Designing a minibinder against UPF0738 protein GTNG_0708

The target is UPF0738 protein GTNG_0708 from Geobacillus thermodenitrificans.

Target sequence: MSNKVTVERAERKDGRLWLYADNVPVPLVHVTPKRHMLVDSDALAFVYILETDDRFLYVIIPKQWWPELKAAFAEGEPIWLESEGMALELEQFGEELAYLLENIRDNANYGETFEQAVQEVFFAE

Starting binder sequence: GRVINILAQQPTERLLKRIVKDAKEAKEELKEAKNDEEERKKLKRKLYMLLELISDTVSILEDAEETIKLIEKILEEN

Computed backbone of the complex, before any changes:
């Protein structure tokens, strides 16, 4: 089983952005948000790290859901992961995303394809 | 290959700094858990997980060399 947890659907509802995944290998009650985000340049994805008792999991948020991320980010909405009827807030998500967006804009070599995709979604005029 | 392909130096350095912090916290907790075998097993598991996180994410192994050595030394001494 891969440590990647791919978001299959995202929707803004009741003041939250809900991310849905069906391949989380443990119940979310046993999962701790790591409060850290990464970029996967090749996958055109933002990544949120989760901790379990024996491994880290990587919540993969591919470009198709970035418009929903932008909207939630603009409104300061918390981000929640849902799986198997359980829910977990991805704590510090907004702060981590802000760091990455600023870093991508200012001085990073994240790869031209990734940088262009971020520009188109998050910084378009 | 890596599970997550981080290309930029600043995010890599930020991740490694946080891993060092977690490893040092585990080191201090191991000192406090000298007679608690279950807690020591949990703390060592966290250290192995941090090594795996580095392996999954850091592209340039030279950037991670000091952090890996720190974690391996904590495991060796405990």
């Amino acid at each position: 089983m891969s440590n990647k947890v791919t978001v299959e659907r995202a929707e803004r509802k009741d003041g939250r952005l809900w991310l849905y995944a069906d391949n989380v290998p443990v119940p979310l009650v046993h999962v701790t948000p790591k409060r850290h985000m990464l970029v996967d340049s090749d996958a055109l994805a933002f990544v949120y790290i989760l901790e379990t008792d024996d491994r880290f999991l990587y919540v993969i948020i591919p470009k198709q859901w970035w418009p929903e991320l932008k909207a939630a980010f603009a409104e300061g909405e918390p981000i929640w992961l849902e799986s198997e009827g359980m829910a977990l807030e991805l704590e510090q998500f907004g702060e981590e995303l802000a760091y990455l967006l600023e870093n991508i804009r200012d001085n990073a070599n994240y790869g031209e394809t990734f940088e262009q995709a971020v520009q188109e979604v998050f910084f378009a005029e | 290959g890596r599970v997550i392909n981080i290309l930029a130096q600043q995010p890599t350095e930020r991740l490694l700094k946080r891993i060092v912090k977690d490893a040092k916290e585990a080191k201090e907790e191991l000192k406090e858990a000298k007679n608690d075998e279950e807690e020591r097993k949990k703390l060592k598991r966290k250290l192995y997980m941090l090594l795996e996180l580095i392996s999954d994410t850091v592209s340039i192994l030279e950037d991670a060399e000091e952090t890996i050595k720190l974690i391996e030394k904590i495991l060796e001494e405990n």

All structures and outcomes here are computed rather than measured, with each effect judged by comparing the scores of predicted interfaces.

1. What does Pro11→Val + Arg14→Ile do in the binder's first helix? Result: It is predicted to diminish binding greatly, so the starting design remains the current lead. Val11 keeps proline's contact with target Tyr110 but loses Asn103. Ile14 still rests against target Tyr99 but cannot replace arginine's salt bridge to Glu96. Losing that charge pair may matter, though neither edit is tested alone.

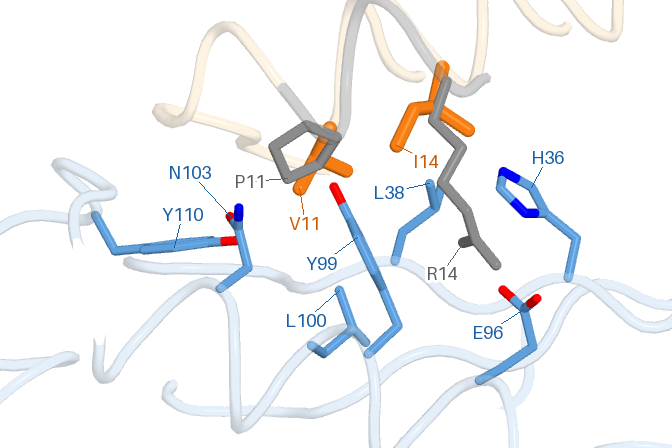
Pro11→Val + Arg14→Ile, with old side chains in gray, new ones in orange, and target residues including Glu96, Tyr99, Asn103 and Tyr110 in blue. Only one of the repeated predictions is pictured each time, with dashes for its possible hydrogen bonds; only those that persist from model to model count as bonds in the text.

2. How does Val3→Glu + Ala8→Asp fare in the binder's N-terminal loop? Result: The mutant is about level by the score and is not kept. Glu3 adds a hydrogen bond to target Ser2 but gives up valine's contact with Tyr58. Asp8 stays against target Tyr110 and adds hydrogen bonds to Asn107 and Asn109. The cost of drawing charged groups out of water may offset these bonds.

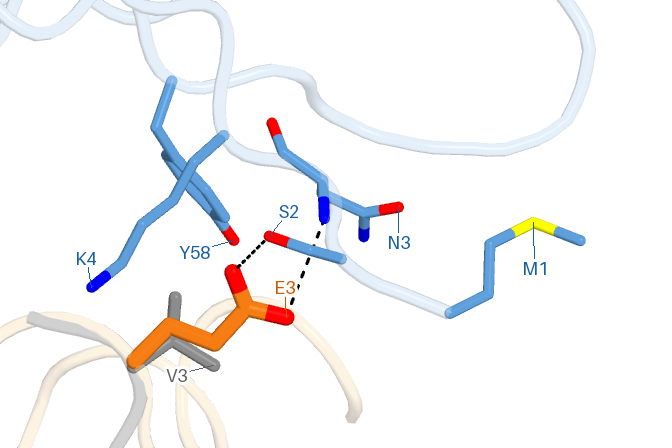
Val3→Glu beside target Ser2, Asn3, Lys4 and Tyr58.

3. What follows from Arg14→Asn + Leu53→Asn, one edit in each binder helix? Result: This mutant is expected to be a far weaker binder and is dropped. In the current lead, Arg14 pairs with target Glu96, and Leu53 lies against target Phe56 and Tyr58. The mutant cannot be placed reliably, so its contacts are unknown. Short, neutral, polar asparagine plausibly replaces neither a long cation nor a hydrophobic side chain.

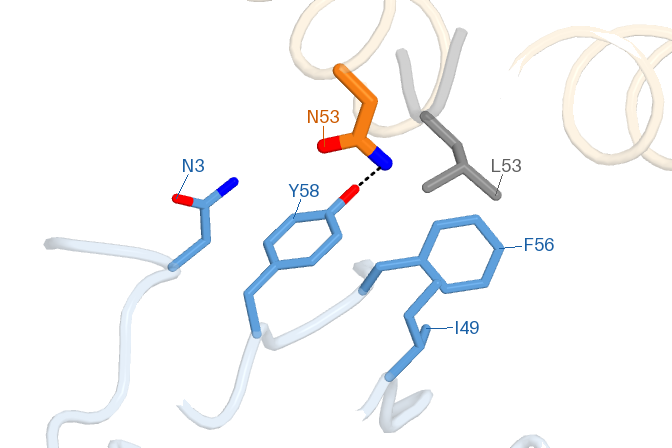
Leu53→Asn with target Asn3, Ile49, Phe56 and Tyr58.

4. What is the effect of Gln10→Glu, early in the binder's first helix? Result: The edit is predicted to boost binding, and the mutant becomes the current lead. Glutamine and glutamate both hydrogen-bond to target Asn103. The edit adds negative charge with little change in shape, but the contacts do not explain the gain.

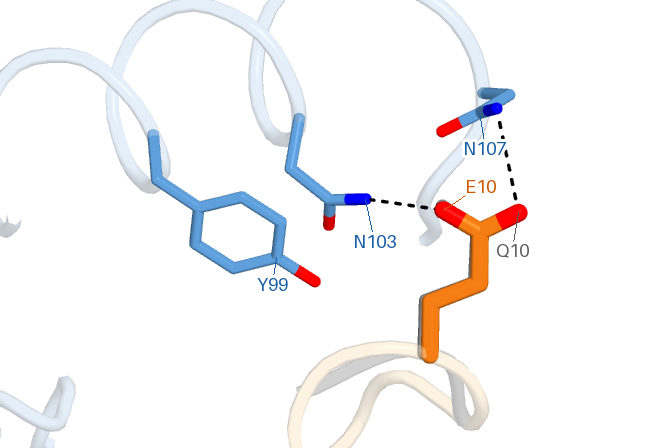
Gln10→Glu near target Tyr99, Asn103 and Asn107.

5. How does the binder's loop take Asn5→Lys + Ala8→Trp? Result: The pair is expected to reduce affinity sharply and is set aside. Asn5 hydrogen-bonds to target Asp42, whereas Lys5 only grazes that region. Trp8 extends beyond alanine's contact with target Tyr110 to reach Asn103, Asn107 and Asn109, but binder Ile4 loses its hold on target Leu38 and Val47. The larger side chains may shift the loop out of place.

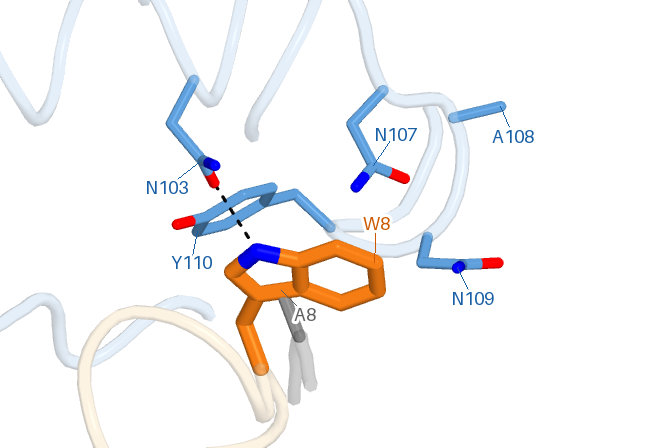
Ala8→Trp among target Asn103, Asn107, Asn109 and Tyr110.

6. What happens with Arg18→Met + Leu53→Trp, in the binder's first and second helices? Result: By the score, the mutant is far inferior, and the current lead stands. Arg18 forms a salt bridge with target Glu96 and hydrogen bonds with His36 and the Arg35 backbone. Methionine cannot supply these, and tryptophan may crowd leucine's place against target Phe56 and Tyr58. Both ideas are tentative, as no dependable binding arrangement emerges.

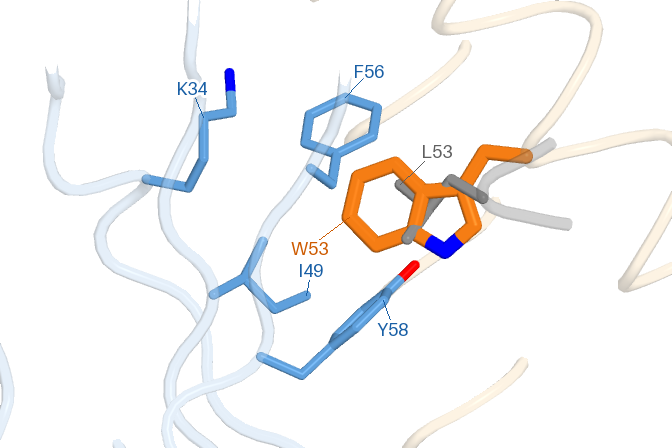
Leu53→Trp with target Lys34, Ile49, Phe56 and Tyr58.

7. What comes of placing aromatic rings in both binder helices with Arg18→Trp + Met49→Phe? Result: The edits are predicted to diminish binding greatly and are discarded. They remove the charge behind Arg18's salt bridge and replace the flexible Met49, which fits against target Asp54, Arg55 and Phe56. Rigid rings may suit these sites poorly, but the mutant's position is too uncertain to tell.

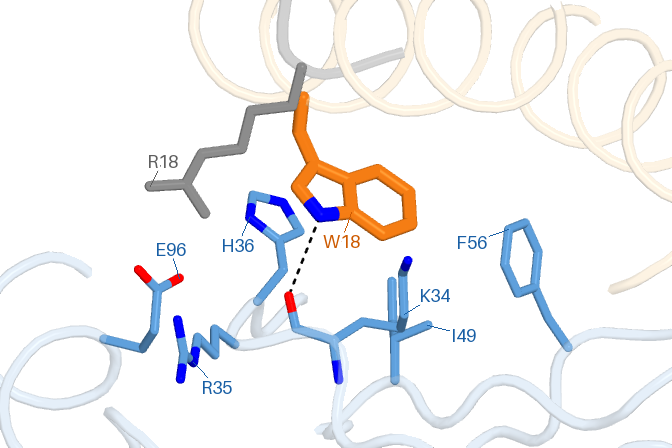
Arg18→Trp with target residues including Arg35, His36 and Glu96.

8. How does Arg2→Val + Glu52→Tyr perform, in the binder's loop and second helix? Result: The mutant is expected to be a much weaker binder and is not carried forward. Binder position 2 has no consistent target contact before or after. Glu52 only brushes target Asn3, and Tyr52 finds no lasting partner. Binder Lys46 loses contact with target Glu51, but the contacts leave so large a drop unexplained.

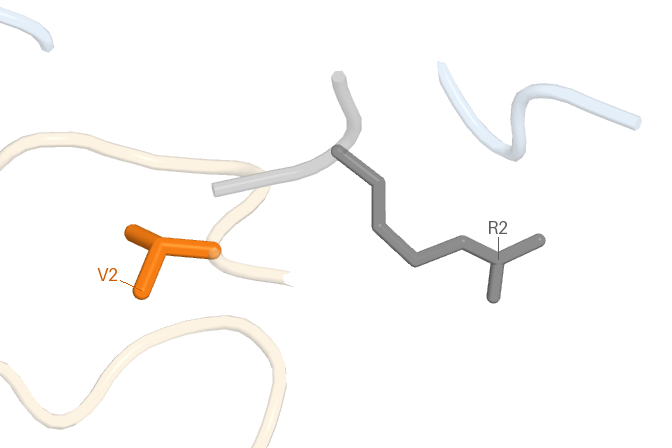
Arg2→Val, with the old binder laid onto the new pose and no target residue near enough to draw.

9. What does the loop edit Val3→Glu do alone? Result: Predicted binding is essentially unchanged, so the current lead stays. Val3 only skims target Lys4 and Asp40, while Glu3 hydrogen-bonds to Ser2, the Asn3 backbone and, through its own backbone, Lys4. Losses elsewhere, including binder Pro11's contact with target Tyr110, may cancel the gain.

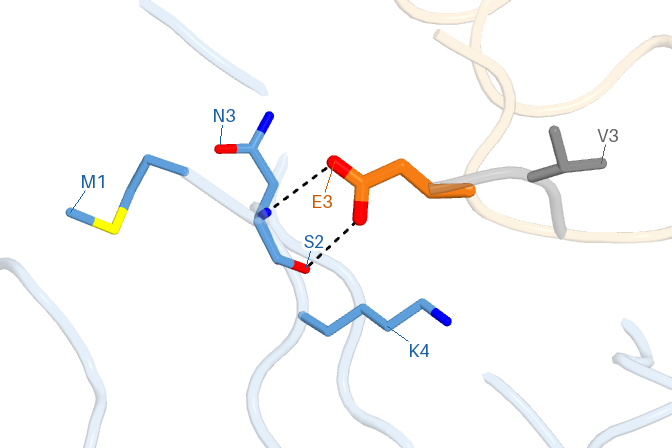
Val3→Glu beside target Met1, Ser2, Asn3 and Lys4.

10. What about Ala8→Asp + Pro11→Glu, where the binder's loop meets its first helix? Result: The pair is expected to enhance affinity, and this mutant becomes the current lead. Asp8 keeps alanine's contact with target Tyr110 and adds hydrogen bonds to Asn103, Asn107 and Asn109. Where Pro11 simply rests on target Asn103 and Tyr110, Glu11 reaches Leu100 and hydrogen-bonds to Tyr110 and the Val39 backbone. This patch is rich in hydrogen-bond donors, which likely suits the carboxylates.

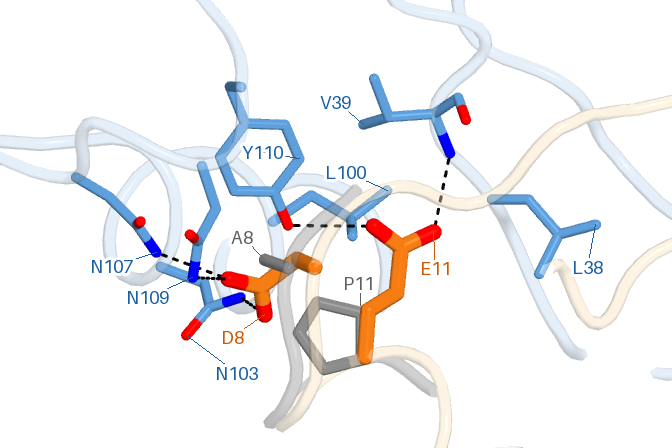
Ala8→Asp + Pro11→Glu amid target Val39, Leu100, Asn103, Asn107, Asn109 and Tyr110.

11. How does Asp8→Ala + Arg18→Lys compare with the current lead? Result: It is inferior by the score and is not kept. Ala8 trades aspartate's hydrogen bonds for a backbone-to-backbone bond with target Asn109. Lys18 retains the positive charge but makes only glancing contact, without arginine's links to target Arg35, His36 and Glu96. Charge alone may be insufficient at position 18, although either edit could contribute.

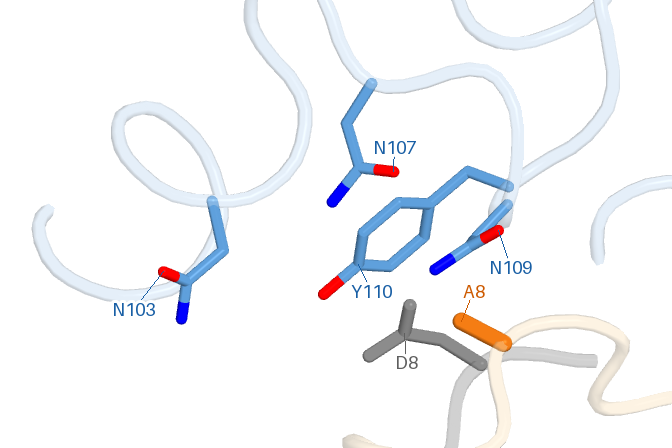
Asp8→Ala near target Asn103, Asn107, Asn109 and Tyr110.

12. What if the pair is instead Asp8→Ala + Glu11→Gln? Result: Affinity is expected to stay about the same, and the current lead is retained. Ala8 again bonds to the backbone of target Asn109. Gln11 keeps glutamate's hydrogen bond to the target Val39 backbone and touches Tyr110 without bonding to it. This suggests that neither negative charge is essential when a polar side chain at position 11 reaches that backbone.

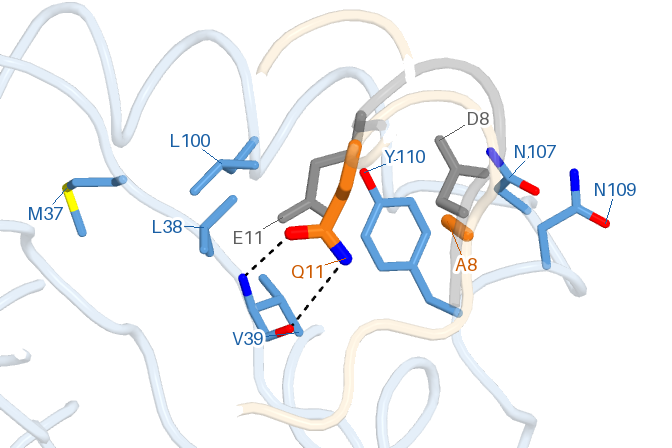
Asp8→Ala + Glu11→Gln with target residues including Val39, Asn109 and Tyr110.

13. What does Leu53→Val do in the binder's second helix? Result: The edit is predicted to diminish binding, so leucine stays. Leu53 spans target Phe56 and Tyr58, whereas Val53 reaches only Phe56. Binder Arg18 also loses its salt bridge to target Glu96. Valine is hydrophobic too, but seems too short to cover both rings.

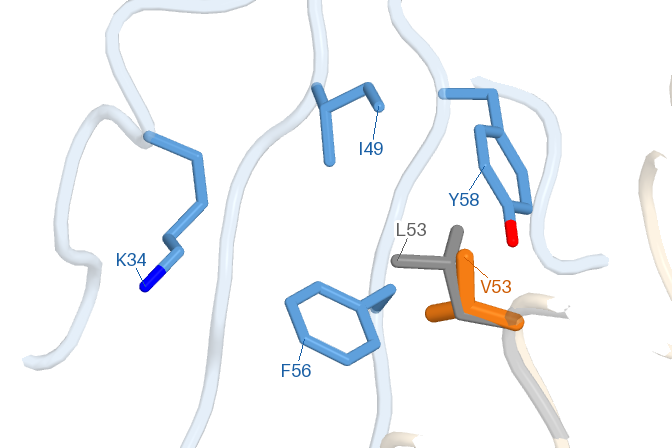
Leu53→Val with target Lys34, Ile49, Phe56 and Tyr58.

14. How does Val3→Glu + Leu7→Lys fare in the binder's loop? Result: The mutant is slightly superior by the score and becomes the current lead. Val3 touches target Lys4 and Tyr58; Glu3 keeps Tyr58 and hydrogen-bonds along Ser2, Asn3 and Lys4. Leu7 hardly meets target Ser41 and Asn109, while Lys7 forms a salt bridge with Asp42. Since Val3→Glu alone makes little difference in mutant 9, the bridge may explain the small gain, but Lys7 is never tested separately.

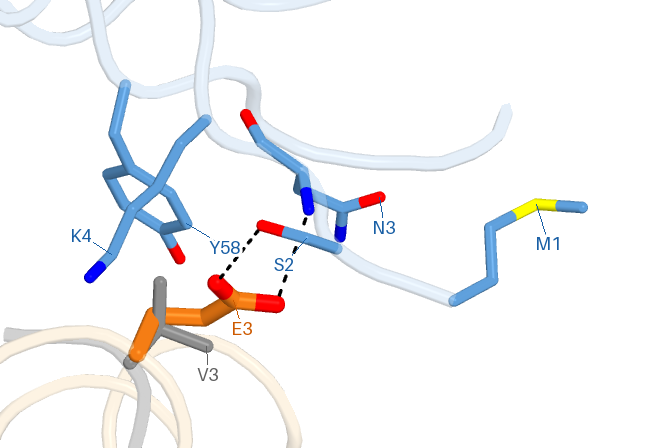
Val3→Glu alongside target Ser2, Asn3, Lys4 and Tyr58.

Mutant 14 is the best design overall and is expected to be a far stronger binder than the start, with a confidently predicted interface. It carries Val3→Glu + Leu7→Lys + Ala8→Asp + Gln10→Glu + Pro11→Glu.

Final sequence: GREINIKDQEETERLLKRIVKDAKEAKEELKEAKNDEEERKKLKRKLYMLLELISDTVSILEDAEETIKLIEKILEEN

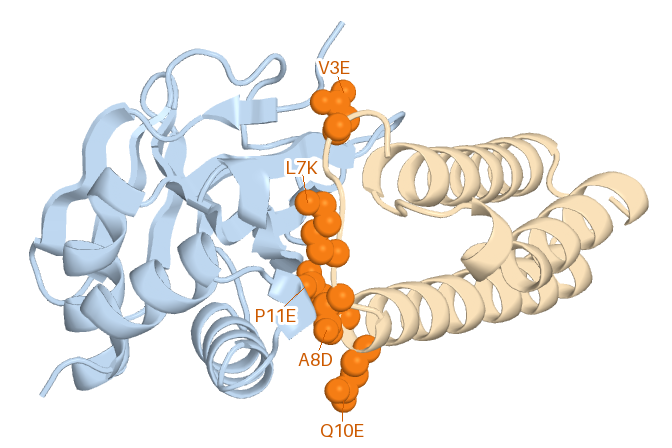
The whole final complex, with the target in pale blue, the binder in pale orange and side chains that differ from the start as orange spheres.

Against this target, the predictions favor hydrophobic packing combined with well-placed polar contacts. Binder Met49, Leu50 and Leu53 cover target Phe56, with leucine preferred to valine at position 53, probably because it also reaches Tyr58. Binder Ile4 and Ile6 add packing against target Val47 and Leu38, respectively. In the first helix, the predictions favor keeping Arg14 and Arg18 opposite target Glu96, although every replacement there comes with a second edit.

Near the start of that helix, they favor glutamate at position 10 and a hydrogen-bond acceptor at 11 that reaches the target Val39 backbone. Binder Asp8 with Glu11 and Ala8 with Gln11 do about equally well, and Glu3 with Lys7 adds a little. The predictions argue against removing the interface arginines or shortening Leu53 and, less certainly, against introducing bulky aromatics, which appear only in paired edits. Extra contacts alone do not ensure stronger predicted binding.